# Fitting a nanobody to a GPW/gp25 family protein

A lone tryptophan at the end of a helix marks an arginine-rich site on the target, a GPW/gp25 family protein from Jatrophihabitans sp. The binder is a 119-residue nanobody with three binding loops, CDR1 to CDR3.

Target: EDLDRSIRMVLLTAPGERLMRPDFGCRIWDLLFEPVTGNLLGLIAEAVRDSLARWEPRIVVDDVQPVIDADDAALIRITISYRVRVTNDRRNLVYPFYVIPHEPEV

Starting binder: QVKLQESGGGLVQPGESLTLSCAVSVRLSSFNVVGWYRQAPGKQREMVASINIVGREVYLDSVKGRFTVSRDNTKNTVKLQMNSLKPEDTAIYYCNAEKVGRTGLDEYWGQGTQVTVSS

Here is the predicted structure of the unmutated complex.
């Protein structure tokens, strides 16, 4: 399997979703209902870095840049810049993460 | 303060073995990945072996089957067992640790230990 498919699999899996590996996945799914703020973007970046360091050992994550989509406030585009450890090849991957906006209460 | 200190390097003959050790000043569990890099004169530094917090190992293709990375959380050490050494394994070997956070990757490096395999 290629690295791109592996990275996406880690990010799309919530911990507990795999009965045989309940700790596999990424904790960004815990953030689904959080307000979209700079703090949320930081939490997303941390969760992505941690999960990939655990579950995709063949790469070094150089940068994780979550950005709110200009046209869709519920879409966070997560750009992951990484290197393949043994070859030093540099690659990028963009992962779309949709959050559920919380409506303001009056 | 995080400190990494390598030991175990030296001069050996082809086919011999060495064990490198890296003493770490904080608990190993505080790092996401630990491992070993090497740099020969005139070459770029390259990853040799790594082991992450869940025990998954990655090796450079040319050392697979000859080198084994391990960690001992009790002694707070990272080890590299190097068997069947060849002249092309001659390099300075560096212990490395990585800690991930919100804004980036924190990397920690030892001073390096020379391994020389006579030709």
């Amino acid at each position: 399997e290629d690295l791109d498919r592996s990275i996406r699999m880690v990010l799309l899996t919530a911990p507990g979703e795999r009965l045989m590996r309940p700790d596999f996945g990424c904790r960004i799914w815990d953030l689904l209902f959080e307000p979209v703020t700079g703090n949320l973007l930081g939490l997303i970046a941390e969760a992505v870095r941690d999960s990939l360091a655990r579950w995709e050992p063949r790469i070094v994550v150089d940068d994780v840049q979550p950005v709110i989509d200009a046209d869709d406030a519920a879409l966070i585009r997560i750009t992951i810049s990484y290197r393949v450890r043994v070859t030093n090849d540099r690659r990028n991957l963009v992962y779309p993460f949709y959050v559920i906006p919380h409506e303001p209460e009056v | 303060q995080v400190k990494l200190q390598e030991s175990g390097g030296g001069l050996v003959q082809p086919g011999e073995s060495l064990t490198l050790s890296c003493a770490v000043s904080v608990r190993l569990s505080s790092f996401n990945v630990v491992g070993w890099y090497r740099q020969a004169p005139g070459k770029q530094r390259e990853m040799v072996a790594s082991i992450n917090i869940v025990g998954r190992e990655v090796y450079l293709d040319s050392v697979k089957g000859r080198f084994t990375v391990s960690r001992d959380n009790t002694k707070n050490t990272v080890k590299l067992q190097m068997n069947s050494l060849k002249p092309e394994d001659t390099a300075i070997y560096y212990c490395n640790a990585e800690k991930v956070g919100r804004t980036g990757l924190d990397e920690y490096w030892g001073q390096g230990t020379q391994v020389t395999v006579s030709s």

Every structure and every effect on binding here comes from computation, not experiment. Residues are numbered sequentially along each chain, without an antibody numbering scheme. Each trial makes substitutions in the binder and is compared with the running best, initially the starting design.

## CDR1 and CDR3 at the rim

Problem 1. Binder Ser30 has no consistent partner, and Thr103 grazes target Arg49. Do S30N and T103Y improve or worsen predicted binding?

Solution. They improve it, and both carry forward. Asn30 remains free and Tyr103 only grazes Arg49, while binder Arg102 loses its packing with target Leu43 and its salt bridge to Glu46. These contacts do not explain the gain.

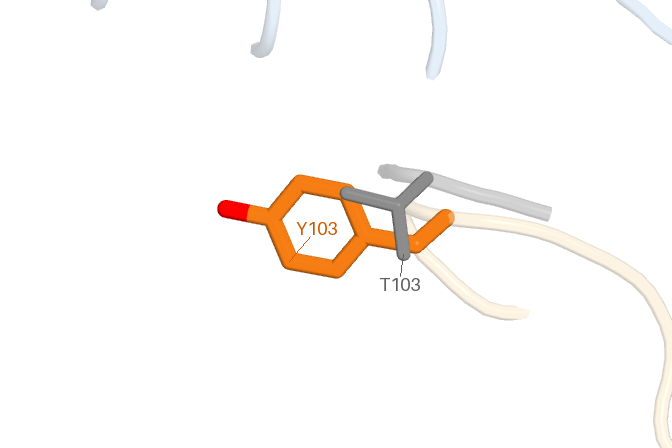
T103Y, with the old side chain gray and the new one orange; target residues, blue in the close-ups, are too distant to appear here. In every panel, a dashed line is a polar contact in that particular model; the description keeps to bonds found in a majority of the models.

## CDR2 and CDR3 along the helix

Problem 2. In CDR2, Val54 rests on target Arg54 and Trp55, and Val58 on target Pro57 and Arg58. Is V54L with V58A a gain, a loss or a wash?

Solution. A large predicted loss, with no reliable placement of the binder. Leucine may fit poorly, or alanine may be too small to cover the proline; the pair cannot be separated.

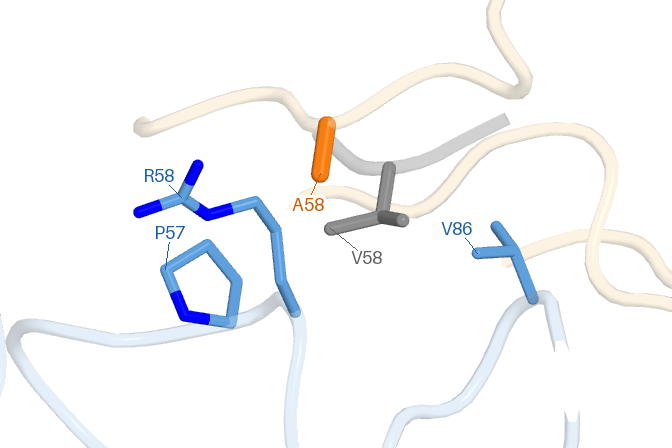
V58A beside target Pro57, Arg58 and Val86.

Problem 3. In CDR3, Glu98 forms a salt bridge with target Arg85, while Arg102 hydrogen-bonds to target Asn39 and lies against Gly42 and Glu46. Do E98D and R102A make a weaker binder?

Solution. Yes, it is predicted to be much weaker, and its position is uncertain. Aspartate keeps the charge but may fall short of Arg85, and alanine cannot supply arginine's side-chain hydrogen bonds.

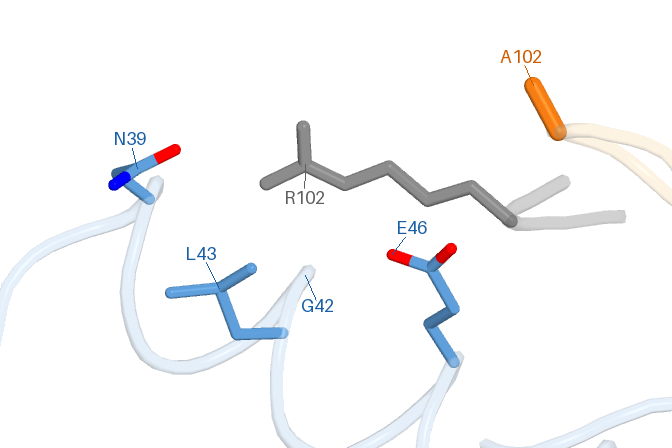
R102A laid onto the earlier design's pose, near target Asn39, Gly42, Leu43 and Glu46.

Problem 4. Binder Val54 still meets target Arg54 and Trp55, and binder Arg102 meets Asn39, Gly42 and Glu46. What do V54I and R102I do to the interaction?

Solution. They loosen the modelled interaction greatly, leaving no trustworthy complex. Exchanging a long polar side chain for a branched hydrocarbon at 102 is a plausible cause, though it is not isolated.

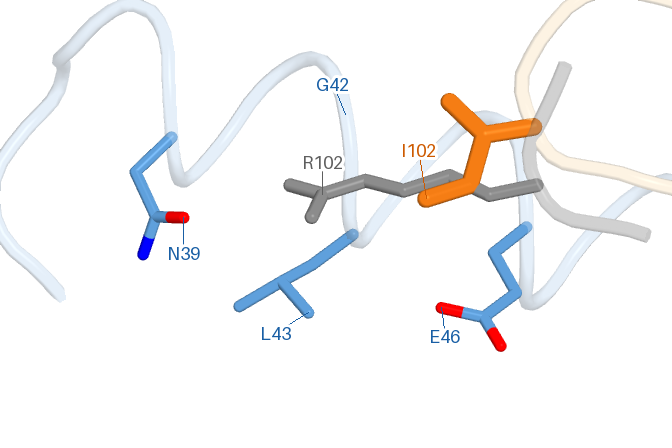
R102I with target Asn39, Gly42, Leu43 and Glu46.

Problem 5. Binder Val100 leans on target Arg49, and Val54 on target Arg54 and Trp55. Does V54I with V100N improve or worsen binding?

Solution. It improves predicted binding, and both join the running best. Ile54 keeps valine's partners. Asn100 keeps the packing and adds a hydrogen bond to the Arg49 backbone, which may help, although binder Arg102 lets go of Asn39 and Glu46. Since Ile54 is tolerated here, suspicion in trial 4 falls on R102I.

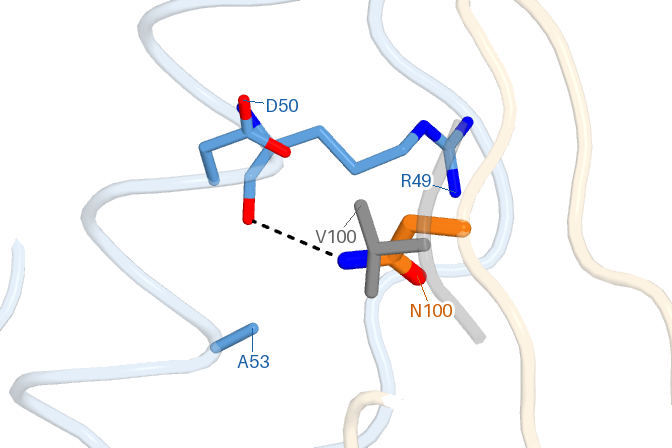
V100N with target Arg49, Asp50 and Ala53.

## Around target Pro57 and Arg85

Problem 6. In CDR1, Val33 touches only target Arg85. Is V33F a gain, a loss or a wash?

Solution. A predicted gain, and it is kept. Phe33 retains Arg85 and also reaches target Ala53 and Pro57. The ring probably covers a nonpolar patch that valine is too short to span.

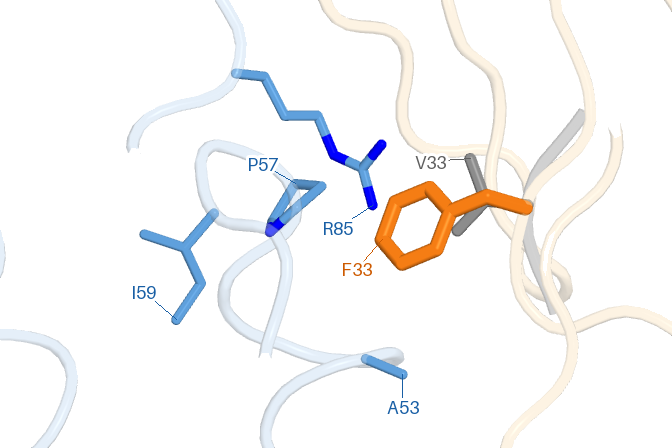
V33F among target Ala53, Pro57, Ile59 and Arg85.

Problem 7. Binder Arg56 lies on target Trp55 and Pro57, near the like charge of Arg21. Binder Asn100 rests on Arg49 and now hydrogen-bonds to target Asp50. Do R56K and N100L weaken binding?

Solution. Yes, predicted binding is far weaker. Lys56 keeps the same neighbours, but Leu100 packs without a hydrogen bond, and binder Asn32 leaves target Ala53. Lost polarity at 100 may matter, though lysine could share the blame.

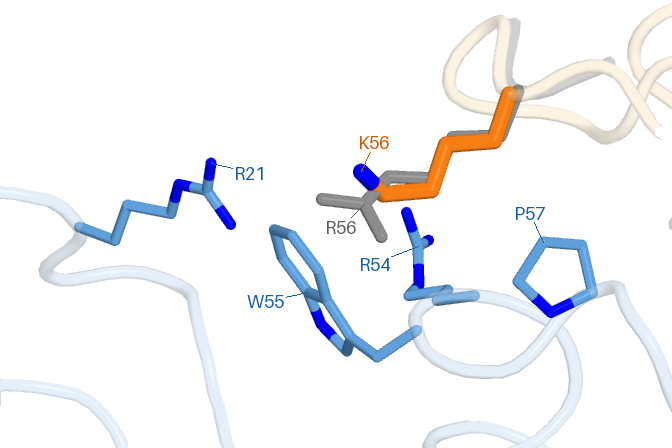
R56K with target Arg21, Arg54, Trp55 and Pro57.

Problem 8. Binder Val58 covers target Pro57 and Arg58, and Glu98 pairs with target Arg85. Say what V58Q and E98D do to the interaction.

Solution. They loosen it sharply in the prediction, and no dependable arrangement emerges. Both variants containing Asp98 fare badly, suggesting that reach matters, but polar glutamine may also suit the proline poorly.

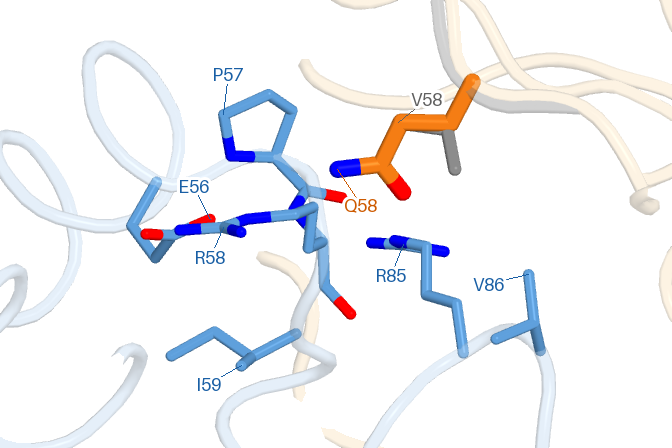
V58Q laid onto the earlier design's pose, with target residues including Pro57, Arg58 and Arg85.

Problem 9. Binder Phe33 spans target Ala53, Pro57 and Arg85, while Arg102 currently has no lasting partner. Do F33V and R102S improve or worsen binding?

Solution. They greatly worsen predicted binding. Val33 reaches only Arg85, and Ser102 is unengaged. The missing ring is the visible loss, but an effect of serine cannot be excluded.

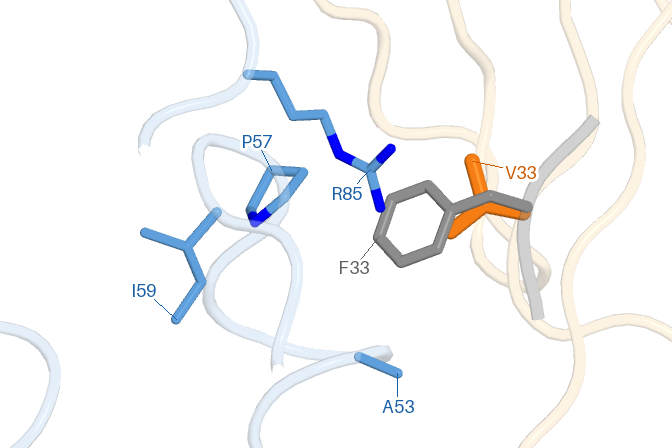
F33V with target Ala53, Pro57, Ile59 and Arg85.

Problem 10. In CDR2, Ser50 brushes target Arg85, and Val58 sits against target Pro57 and Arg58. Is S50Y with V58I a gain, a loss or a wash?

Solution. A large computed loss. Tyr50 and Ile58 keep the earlier contacts, which therefore offer no explanation. Both side chains grow, so crowding is one possibility.

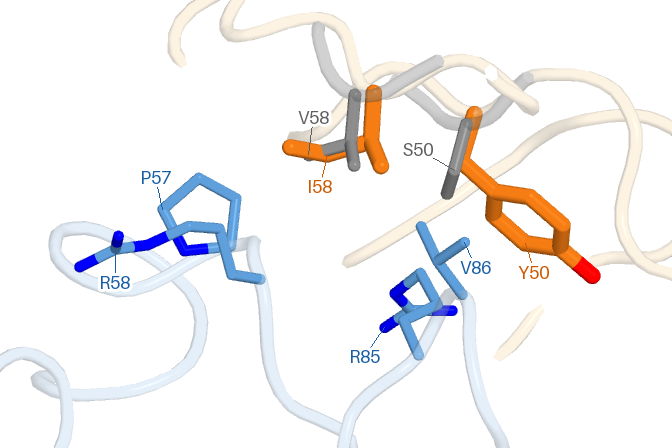
V58I and S50Y with target Pro57, Arg58, Arg85 and Val86.

## Target Arg49 and the CDR2 flank

Problem 11. Binder Ile54 contacts target Arg54 and Trp55, while Asn100 touches target Arg49 and bonds to Asp50. Do I54A and N100V make a weaker binder?

Solution. Yes, a far weaker one is predicted, with no convincing bound position. Alanine offers less packing surface and valine has no hydrogen-bonding side chain, so either could contribute.

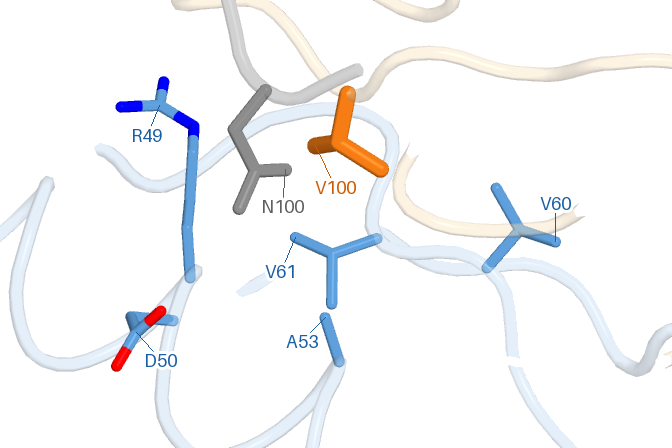
N100V with target Arg49, Asp50, Ala53, Val60 and Val61.

Problem 12. Binder Tyr59 skims target Val86, and Gly101 now makes no regular contact. What do Y59W and G101T do to the interaction?

Solution. They tighten the modelled interaction, and both enter the running best. Trp59 still skims Val86, and Thr101 just reaches target Arg49. Elsewhere, the backbone of binder Gly104 gains a hydrogen bond to Arg49, and binder Glu107 approaches the like charge of target Asp62. Threonine, less flexible than glycine, may settle CDR3, but neither substitution is tested alone.

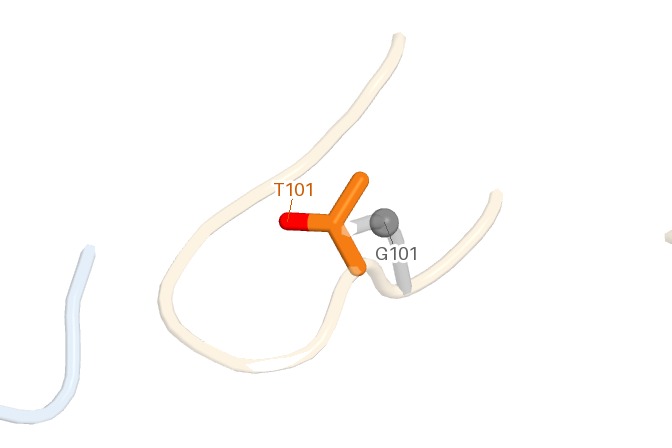
G101T, with no target residue near enough to be drawn.

## The Pro57 patch and the far end of CDR3

Problem 13. Binder Phe33 lies across target Ala53, Pro57 and Arg85. Does F33Y improve or worsen binding?

Solution. It worsens predicted binding severely. Tyr33 keeps Ala53 and Arg85 but loses Pro57. In CDR3, Arg102 leaves target Gly42, the Tyr103 backbone loses a bond to target Arg49, and Glu107 draws away from Asp62. The added hydroxyl probably fits this nonpolar patch badly and shifts the binder.

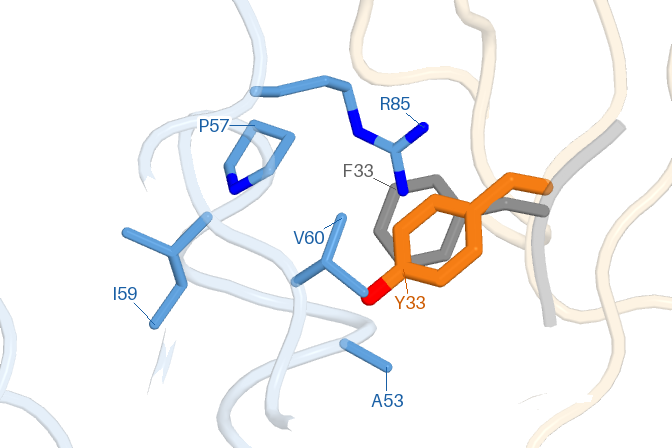
F33Y with target Ala53, Pro57, Ile59, Val60 and Arg85.

Problem 14. Binder Ser50 grazes target Arg85, and Glu107 forms a salt bridge with target Arg83 near Asp62. Is S50G with E107Q a gain, a loss or a wash?

Solution. A predicted loss. Neither new residue holds a contact. Binder Asn52 gains packing with target Pro57 and Arg56 a bond to the Trp55 backbone, but binder Phe33, Ile53 and Asn100 lose packing along the helix. The salt bridge may outweigh the repulsion from Asp62, or glycine may unsettle CDR2.

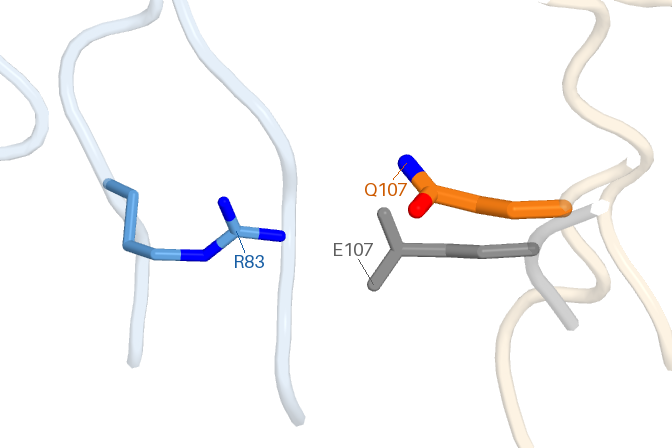
E107Q beside target Arg83.

Problem 15. Binder Arg102 rests on target Gly42, and Glu107 pairs with target Arg83. Do R102S and E107S weaken binding?

Solution. Yes, weaker binding is expected. Neither serine engages the target, and target Arg49 loses its packing with Asn100 and its bond to the Tyr103 backbone. This again suggests value in the Glu107 salt bridge without isolating it.

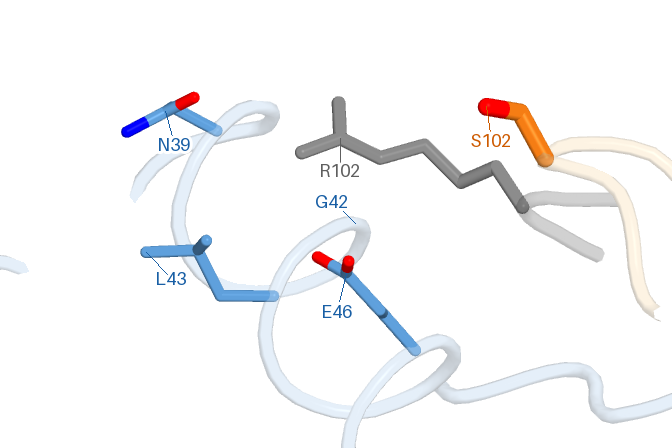
R102S with target Asn39, Gly42, Leu43 and Glu46.

Problem 16. Binder Phe33 still bridges target Ala53, Pro57 and Arg85. Say what F33V alone does to the interaction.

Solution. It loosens the predicted interaction. Val33 retains only Arg85, binder Arg102 leaves Gly42, and the backbones of binder Tyr103 and Gly104 lose their bonds to Arg49. The ring seems both to cover its own patch and to help position CDR3.

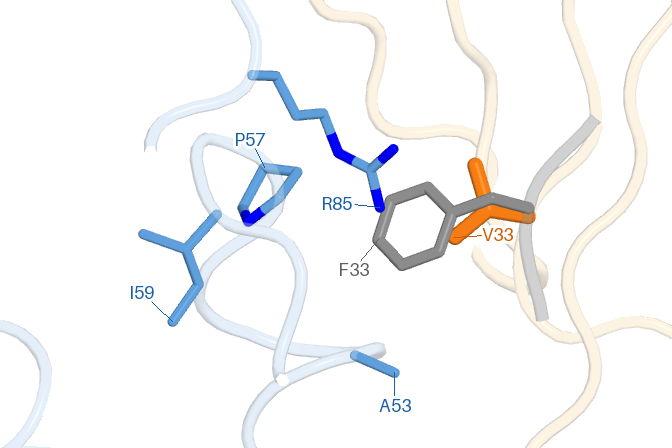
F33V among target Ala53, Pro57, Ile59 and Arg85.

## Backbone contacts at the helix

Problem 17. Binder Asn52 hydrogen-bonds to the backbone of target Ala53 and Arg54, and the Gly104 backbone bonds to target Arg49. Do N52L and G104F improve or worsen binding?

Solution. They worsen predicted binding greatly, and the binder cannot be placed reliably. Leucine cannot make asparagine's side-chain bonds, and phenylalanine may disrupt a loop shape that glycine allows. Either could be responsible.

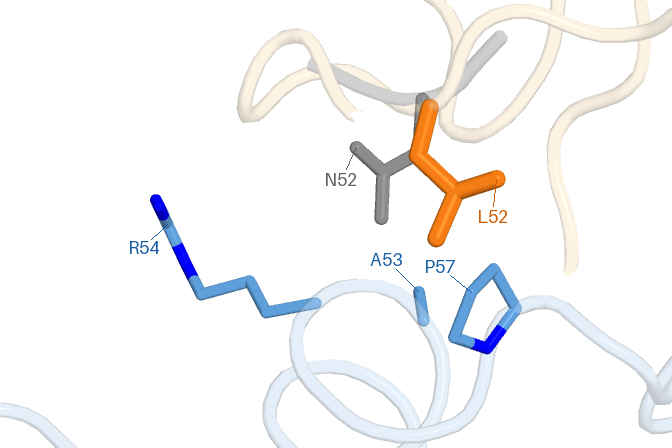
N52L laid onto the earlier design's pose, beside target Ala53, Arg54 and Pro57.

## The whole interface

The overall best design comes from trial 12 and carries S30N, V33F, V54I, Y59W, V100N, G101T and T103Y. It is predicted to bind far better than the start, with a confidently modelled interface.

Final binder: QVKLQESGGGLVQPGESLTLSCAVSVRLSNFNFVGWYRQAPGKQREMVASINIIGREVWLDSVKGRFTVSRDNTKNTVKLQMNSLKPEDTAIYYCNAEKNTRYGLDEYWGQGTQVTVSS

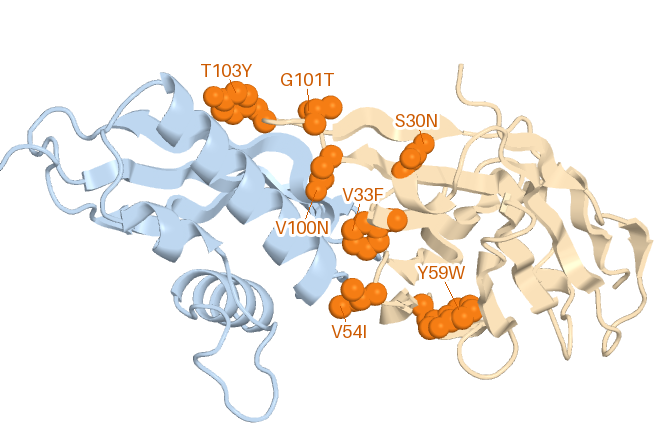
The final complex, with the target pale blue, the binder pale orange and side chains that differ from the start as orange spheres.

The predictions favor phenylalanine at binder position 33, across target Ala53, Pro57 and Arg85. Single substitutions make this the firmest lesson: valine appears too small, and tyrosine's hydroxyl is poorly tolerated.

The other preferences rest on paired substitutions. In CDR2, the predictions favor Asn52 bonding to the target backbone, branched hydrophobic Ile54 against Arg54 and Trp55, Arg56 over Trp55 and Pro57, and compact Val58 against Pro57 and Arg58. In CDR3, they favor glutamates at 98 and 107 for target Arg85 and Arg83, and polar Asn100 for target Arg49, which also bonds to the binder backbone at 103 and 104. In the final model, Tyr103 lies against target Gly42, Ala45 and Pro66 and hydrogen-bonds to the backbones of Gly42 and Val64.

On the same paired evidence, the predictions discourage shortening Glu98, neutralizing Glu107, replacing Ser50, Val58 or Arg102, and putting hydrocarbon side chains where Asn52 and Asn100 make hydrogen bonds.